The target is a DUF1653 domain-containing protein from Pseudomonadota. Its binding site consists mostly of strands and loops, with a mix of aromatic and charged side chains.

Target sequence: MVRYRHYKGGIYELVCEATLESDPTVTMIVYKAANGTIWTRPASVFFELVEVDGATVPRFAPINQALPATGI

Starting antibody Fv: VH: EVQLVQSGAEVKKPGASVKVSCKASGYTFTDYAIHWVRQAPGQGLEWIGGINPLYGFTKYRQKFQGRVTMTADTSTSTVYMELSSLRSEDTAVYYCARDSSDVYSPPDYDVLDVWGQGTLVTVSS VL: DVQVTQSPSSLSASVGDRVTITCRSSQSLSNEYVPNVVSWYLHKPGKAPQLLIYETSKRASGVPDRFSGSGSGTDFTLTISSLQPEDFATYYCMQSYYGRTTFGQGTKVEIK

Backbone model:
């Protein structure tokens, strides 16, 4: 399951991508909040890099779970 | 009725820390963010930061980064704001306020619909 | 940092006057999919701030019809159509820009 964190802290699960009927050059990202509500916005906005407190960060950052480093 | 009730006034010396509480009632605590806003004497309102209690996510105005910590206790429906290394210019009334946008909504704006009564923090030598 | 500037900083007016306060931001969020909106707050000495207008033009519950908001882009307006004695206060606009929330400097409305 692919998940993202919005820069306001919310966590969302990627549901699917869809083509916008009124403009087929636009890909819509469909995503789900923890309470099951479903949202959409264009991929260009979803994947946009934004400036937050002088730092450039993704509007939606992918959540990757790396295994802890196993030392001896 | 949605309410935010803050802890009482505090008097502190420069260099100390202060921790102000904000107890929420009348709604599902983890569904809404809490913001902190202050007003120094003769000044306007100044946003300090906010906390998303569902995820424990915090965001602070850059000038407070490193001096402010916001935490949430879901068992008591209470948010805390701690400000360290106090200076005389930190003398202000500190307000907590609820963001009417629930934490599940992805809009890129905030609206502060319910406010606490305010807590006067005085920093004097 | 987004700068949010209100105009005027203060004004004096009589009961029944129409009062207009402007709010201008140095940057715009506006695009088709990310709304650029403001909210307006009333603040009286010794009381907590009170939400008046959200999403630029929507009145909060219990707010009288004499309060209205408008604007788009970087320019926003709060209008009080007929000033009442209880409307003396300092008014603030607030804008969020990519996780930052900024208040304008405030507009003090004094009633003659």
């Amino acid at each position: 399951m692919v998940r993202y964190r919005h820069y306001k802290g919310g966590i969302y699960e990627l549901v699917c991508e869809a083509t916008l009927e009124s403009d087929p050059t636009v890909t819509m990202i469909v995503y789900k909040a923890a309470n099951g509500t479903i949202w959409t916005r264009p991929a260009s906005v979803f994947f946009e890099l934004v400036e937050v407190d002088g730092a450039t960060v993704p509007r939606f950052a992918p959540i990757n779970q790396a295994l802890p480093a196993t030392g001896i | 009725e949605v309410q935010l009730v803050q802890s009482g006034a505090e008097v502190k010396k420069p260099g100390a820390s202060v921790k102000v509480s904000c107890k929420a009632s009348g709604y599902t605590f983890t569904d809404y963010a809490i913001h902190w806003v202050r007003q120094a004497p003769g000044q306007g309102l100044e946003w300090i930061g906010g906390i998303n209690p569902l995820y424990g996510f915090t965001k602070y105005r850059q000038k407070f980064q490193g001096r402010v910590t916001m935490t949430a206790d879901t068992s008591t429906s209470t948010v805390y704001m701690e400000l360290s290394s106090l200076r005389s210019e930190d003398t202000a009334v500190y307000y907590c306020a609820r963001d009417s946008s629930d934490v599940y909504s992805p809009p890129d704006y905030d609206v502060l619909d319910v406010w606490g009564q305010g807590t006067l923090v005085t920093v004097s030598s | 940092d987004v700068q949010v500037t209100q105009s005027p900083s203060s004004l004096s007016a009589s009961v029944g006057d129409r009062v207009t306060i402007t709010c201008r931001s140095s940057q715009s969020l506006s695009n088709e999919y990310v709304p650029n909106v403001v909210s307006w707050y009333l603040h009286k000495p010794g009381k907590a701030p009170q939400l008046l207008i959200y999403e630029t033009s929507k009145r909060a519950s219990g707010v009288p019809d004499r309060f209205s908001g408008s604007g788009s882009g970087t320019d926003f307006t709060l209008t009080i159509s007929s000033l009442q004695p209880e409307d003396f206060a300092t008014y603030y606009c607030m804008q969020s820009y990519y996780g930052r929330t900024t208040f304008g400097q405030g507009t003090k409305v004094e009633i003659k």

Binder residues are marked HC (heavy chain) or LC (light chain), while target residues have no prefix. Numbering is sequential along each chain. All structures were computed, so every effect on binding is a prediction, not a measurement.

In the starting design, CDR-H3 lay against target Y7, K8, W39 and R41, with CDR-H2 near G9 and CDR-L3 reaching D53. Each variant was compared with the template, the best design up to that point.

The first mutation, HC Y104→F, removed the hydroxyl from a CDR-H3 tyrosine that packed against A33, A34 and N35 and made backbone hydrogen bonds to Y12 and W39. The variant ranked level with the template. Phenylalanine kept all these contacts, suggesting that the hydroxyl contributed little.

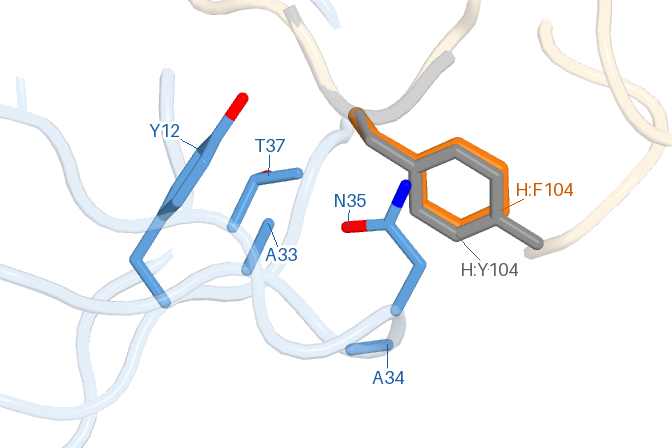
HC Y104→F, with the old side chain in gray, the new one in orange, and target residues including Y12, A33, A34 and N35 in blue. Only one of the repeated predictions is pictured each time, with dashes for its possible hydrogen bonds; the text goes by what most predictions agree on, which may be fewer bonds.

LC V34→I enlarged a CDR-L1 residue that grazed V45 and R59. Predicted binding was about the same. Isoleucine rested more fully on V45, apparently too small a gain to matter.

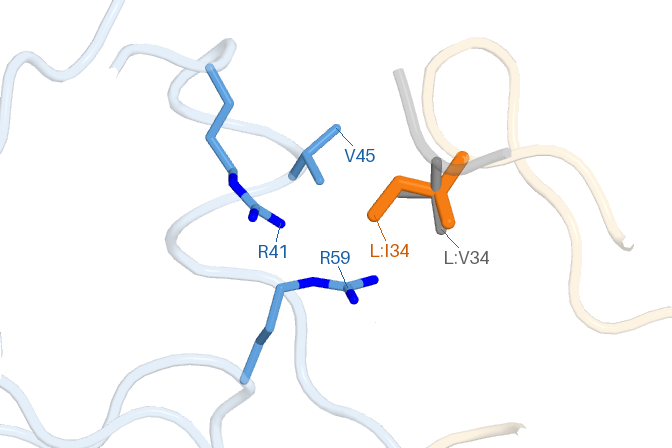
LC V34→I beside target R41, V45 and R59.

HC S105→E changed a CDR-H3 serine lying against W39, while LC Y98→V shortened a CDR-L3 residue touching Y7 and V50. The ranking hardly moved. The variant could not be placed reliably, so its contacts offered no explanation.

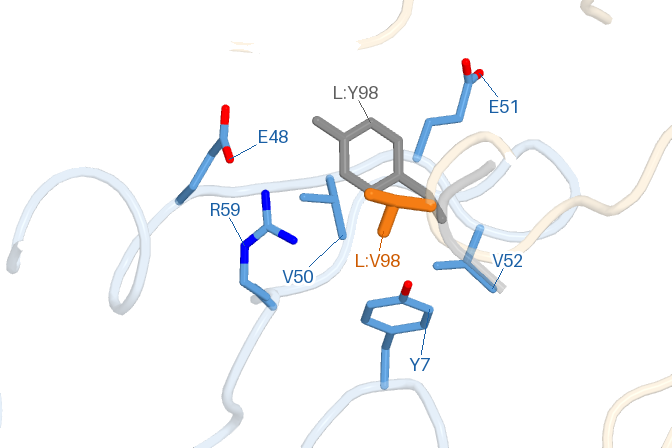
LC Y98→V near target Y7, V50 and V52.

Next, HC S105→Y, at the same W39 contact, was paired with LC R100→K, at a CDR-L3 salt bridge to D53. The pair matched the template in silico. Lysine preserved the bridge, whereas tyrosine only brushed W39. HC Y104 lost contact with A33 and A34 and its bond to W39, perhaps offset by gains such as a hydrogen bond from HC S101 to K8.

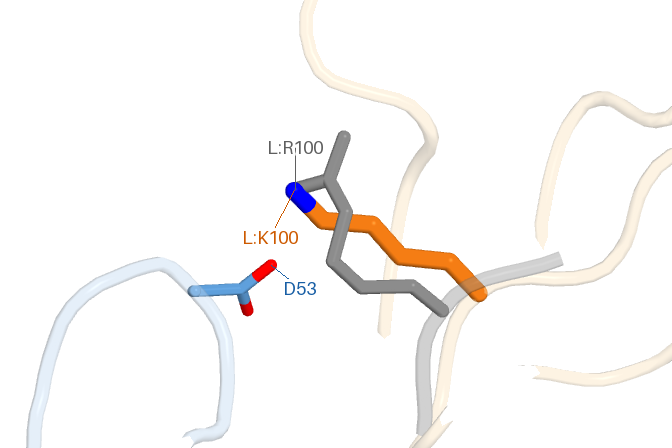
LC R100→K beside target D53.

LC Y98→W put a larger ring in place of the tyrosine on Y7 and V50. By the model, binding was about as likely as before. No dependable structure showed where the tryptophan went.

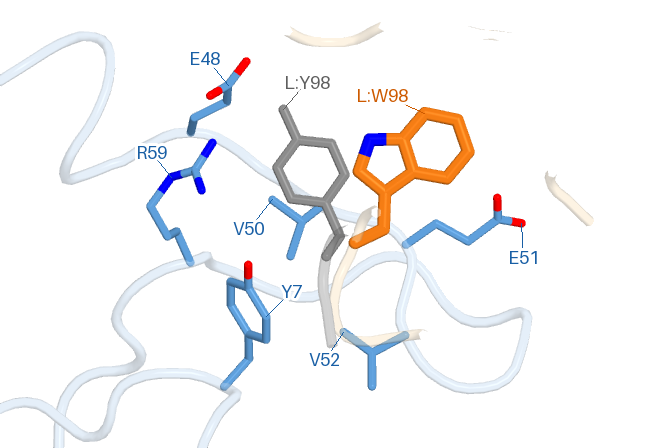
LC Y98→W near target Y7, V50 and V52.

HC F57→R replaced a CDR-H2 ring resting on R5, K8 and G9, and LC V34→Q altered the glancing contact with V45 and R59. This variant ranked lower. Its geometry was uncertain. Arginine may have been repelled by the positive R5 and K8, but neither mutation was tested alone.

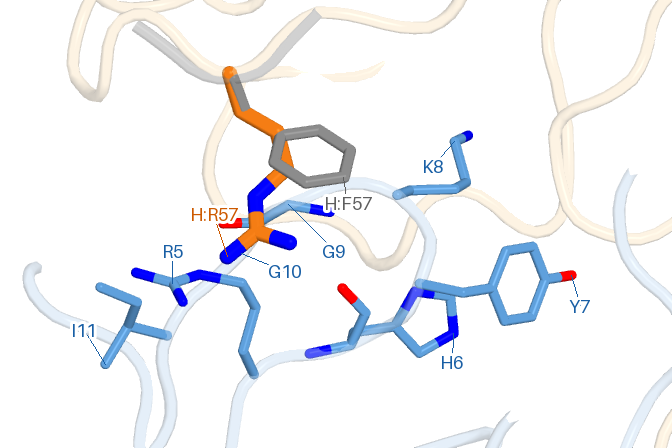
HC F57→R laid onto the template's pose, near target R5, K8 and G9.

HC P107→V changed a CDR-H3 proline that only skimmed K8. The modelled interface improved greatly, and the variant became the template. Valine formed a backbone hydrogen bond to K8, and neighbouring HC P106 gained one to H6. Proline lacks an amide hydrogen and restricts the backbone, so replacing it probably supplied a donor and let the loop settle against the target.

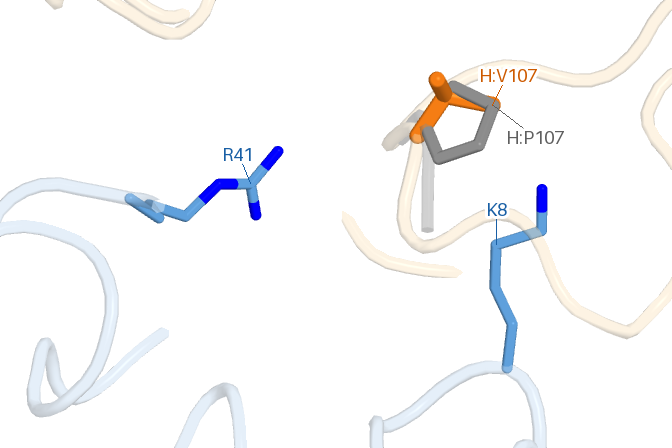
HC P107→V beside target K8 and R41.

HC V107→W then enlarged that K8-bonded residue, while HC Y104→Q removed the ring lying on A33, A34 and N35. The combination underperformed by a wide margin in silico. It gave no trustworthy pose, leaving crowding by tryptophan and lost aromatic packing both as possible causes.

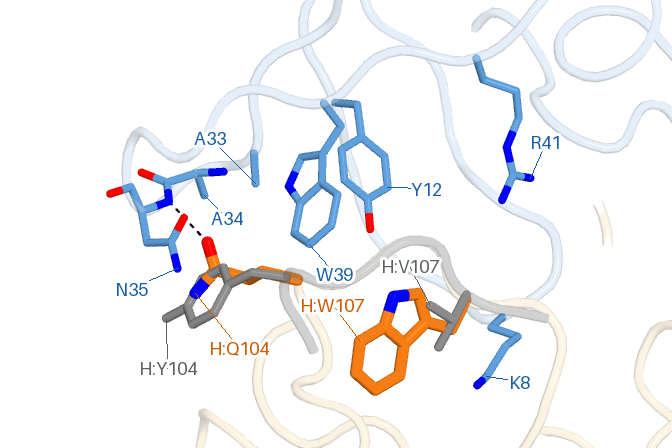
HC Y104→Q and HC V107→W among target K8, A33, A34, N35 and R41.

LC R100→T shortened an arginine that, in this template, touched D53 without a salt bridge. The mutation was predicted to strengthen binding and was carried forward. Threonine hydrogen-bonded to D53, and a short polar group may have met the carboxylate at less cost in flexibility.

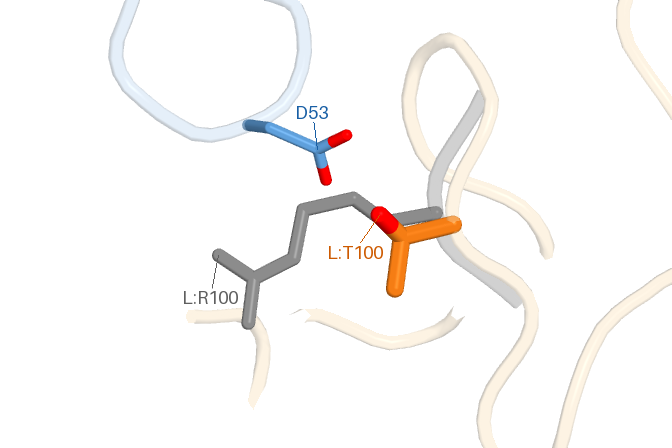
LC R100→T beside target D53.

HC Y104→F, on the A33 to N35 stretch, returned alongside LC Y33→W, at a CDR-L1 contact with P42 and V45. The modelled interface held steady. Both new rings kept the old contacts, which suggests that aromatic surface mattered more than either hydroxyl.

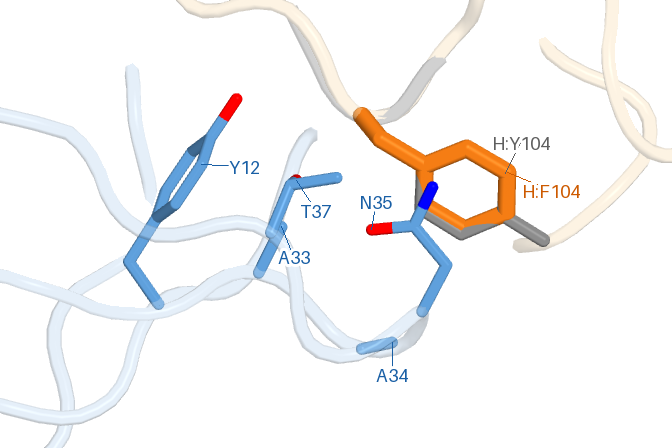
HC Y104→F beside target Y12, A33, A34 and N35.

HC F57→H and HC Y104→H replaced rings that touched Y7, K8 and G9, and A33 to N35, respectively. The variant ranked far lower. HC H57 retained only G9. HC H104 kept its packing but lost the backbone bond to W39, and HC S105 lost one to Y12. Smaller, more polar rings probably fitted less well, although the two effects could not be separated.

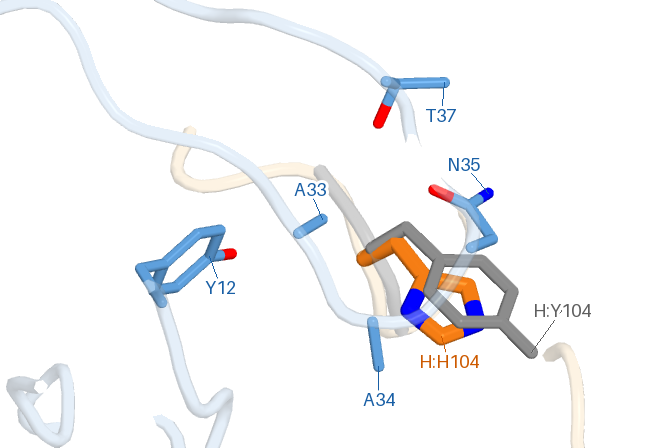
HC Y104→H beside target Y12, A33, A34 and N35.

HC Y55→F altered a CDR-H2 ring on G10 and I11, and LC T100→R restored arginine in place of the threonine bonded to D53. The model judged this variant less likely to bind. Phenylalanine kept its packing, but arginine made only faint contact with E51 and D53. The lost hydrogen bond seemed the likelier cause, given the earlier result for LC R100→T alone.

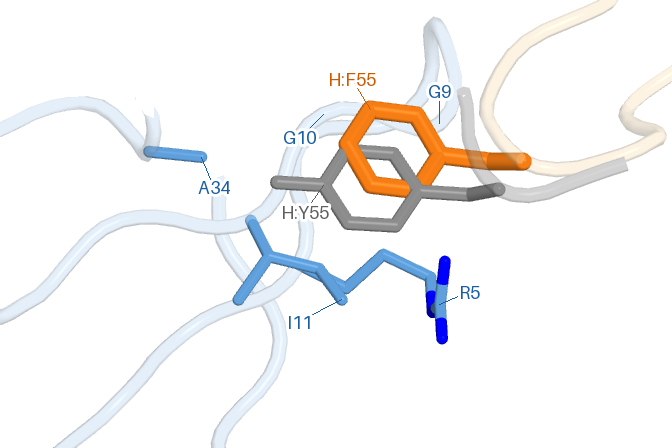
HC Y55→F beside target G10 and I11.

HC P53→I in CDR-H2 and LC T101→P in CDR-L3 changed residues with no persistent target contact. Together they outperformed the template in silico and were both retained. Neither new residue engaged the target, but framework residues now met D53, HC R61 through a salt bridge and HC Q62 through a backbone hydrogen bond. HC D108 gained a hydrogen bond to H6 and lost one to Y7, while HC P106 lost its bond to H6. Either mutation, or both, may have acted by reshaping a loop.

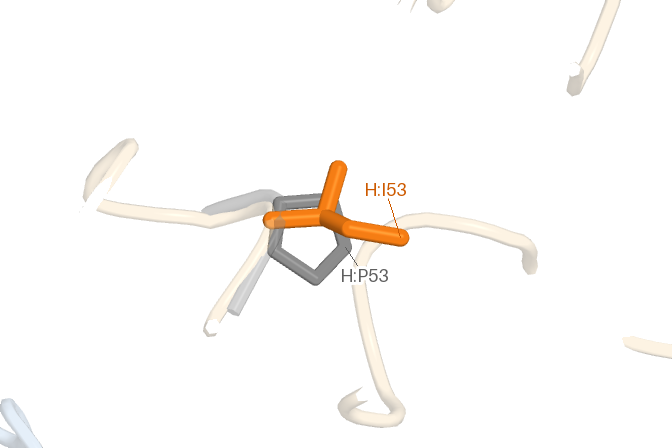
HC P53→I, with no target residue close enough to be drawn.

HC P106→L replaced a proline nestled against Y12, Y31 and W39, with a backbone bond to R41. It came with HC D108→L, at an aspartate that formed salt bridges with R41 and R59 and hydrogen bonds with H6 and Y7. The pair was predicted to weaken binding sharply. No reliable structure emerged, but leucine cannot pair with arginine charges, and losing proline may also have disturbed the fit against the rings.

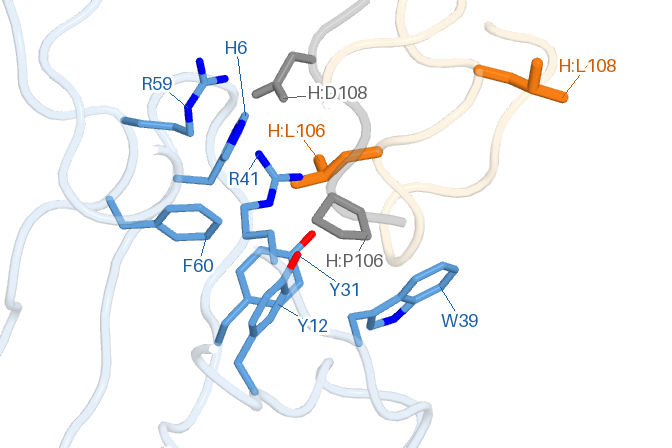
HC P106→L and HC D108→L among target Y12, Y31, W39, R41 and R59.

HC D108→E lengthened the acid that bridged R41 and R59. It ranked on a par with the template. Glutamate kept both salt bridges, suggesting that charge mattered more than length. Added packing, including on H6, may have been balanced by the loss of the HC R61 bridge to D53.

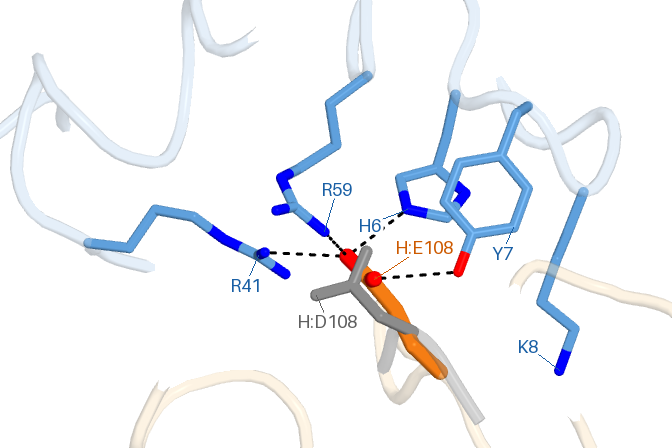
HC D108→E beside target H6, Y7, R41 and R59.

HC V107→T changed the valine whose backbone bonded to K8, and LC Y98→N replaced a tyrosine that by now only brushed E51 and V52. Predicted binding was essentially unchanged, and the template stayed. Threonine kept the backbone bond and added a side-chain bond to K8, while asparagine touched V50 and bonded to the E51 backbone. These bonds may only have repaid the cost of taking polar groups out of water.

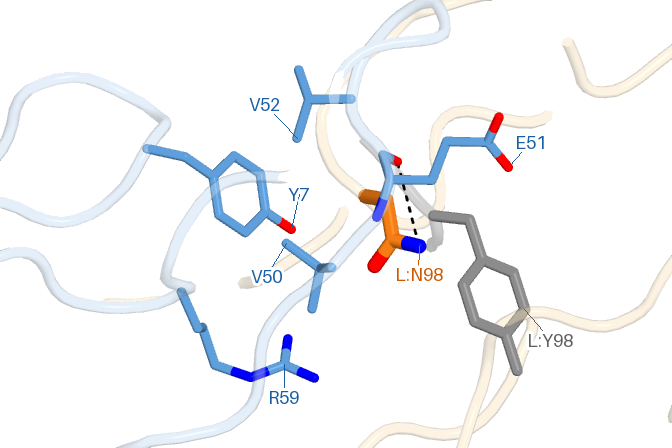
LC Y98→N beside target V50, E51 and V52.

The best design overall carried HC P53→I, HC P107→V, LC R100→T and LC T101→P. It ranked far higher than the start, with a confidently predicted interface.

Final design: VH: EVQLVQSGAEVKKPGASVKVSCKASGYTFTDYAIHWVRQAPGQGLEWIGGINILYGFTKYRQKFQGRVTMTADTSTSTVYMELSSLRSEDTAVYYCARDSSDVYSPVDYDVLDVWGQGTLVTVSS VL: DVQVTQSPSSLSASVGDRVTITCRSSQSLSNEYVPNVVSWYLHKPGKAPQLLIYETSKRASGVPDRFSGSGSGTDFTLTISSLQPEDFATYYCMQSYYGTPTFGQGTKVEIK

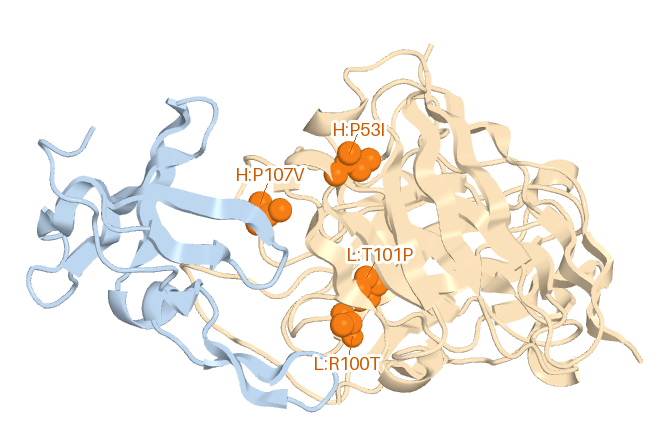
The whole final complex, with the target in pale blue, the binder in pale orange, and side chains that differ from the start as orange spheres.

For this target, the predictions favoured an interface carried by CDR-H3. They supported tyrosine or phenylalanine at HC 104 against A33 to N35, proline at HC 106 among the target's rings, and an acid of either length at HC 108 facing R41 and R59. The largest gain came at HC 107, where a compact residue such as valine could bond through its backbone to K8, which also paired with HC D110.

Around this core, the models favoured keeping aromatic rings at HC 55 and HC 57, placing threonine at LC 100 near D53, and combining HC I53 with LC P101. LC 98 tolerated varied side chains. The changes to avoid, all inferred from paired mutations, were leucines at HC 106 and HC 108, arginine or histidine at HC 57, glutamine or histidine at HC 104, and a bulky ring at HC 107.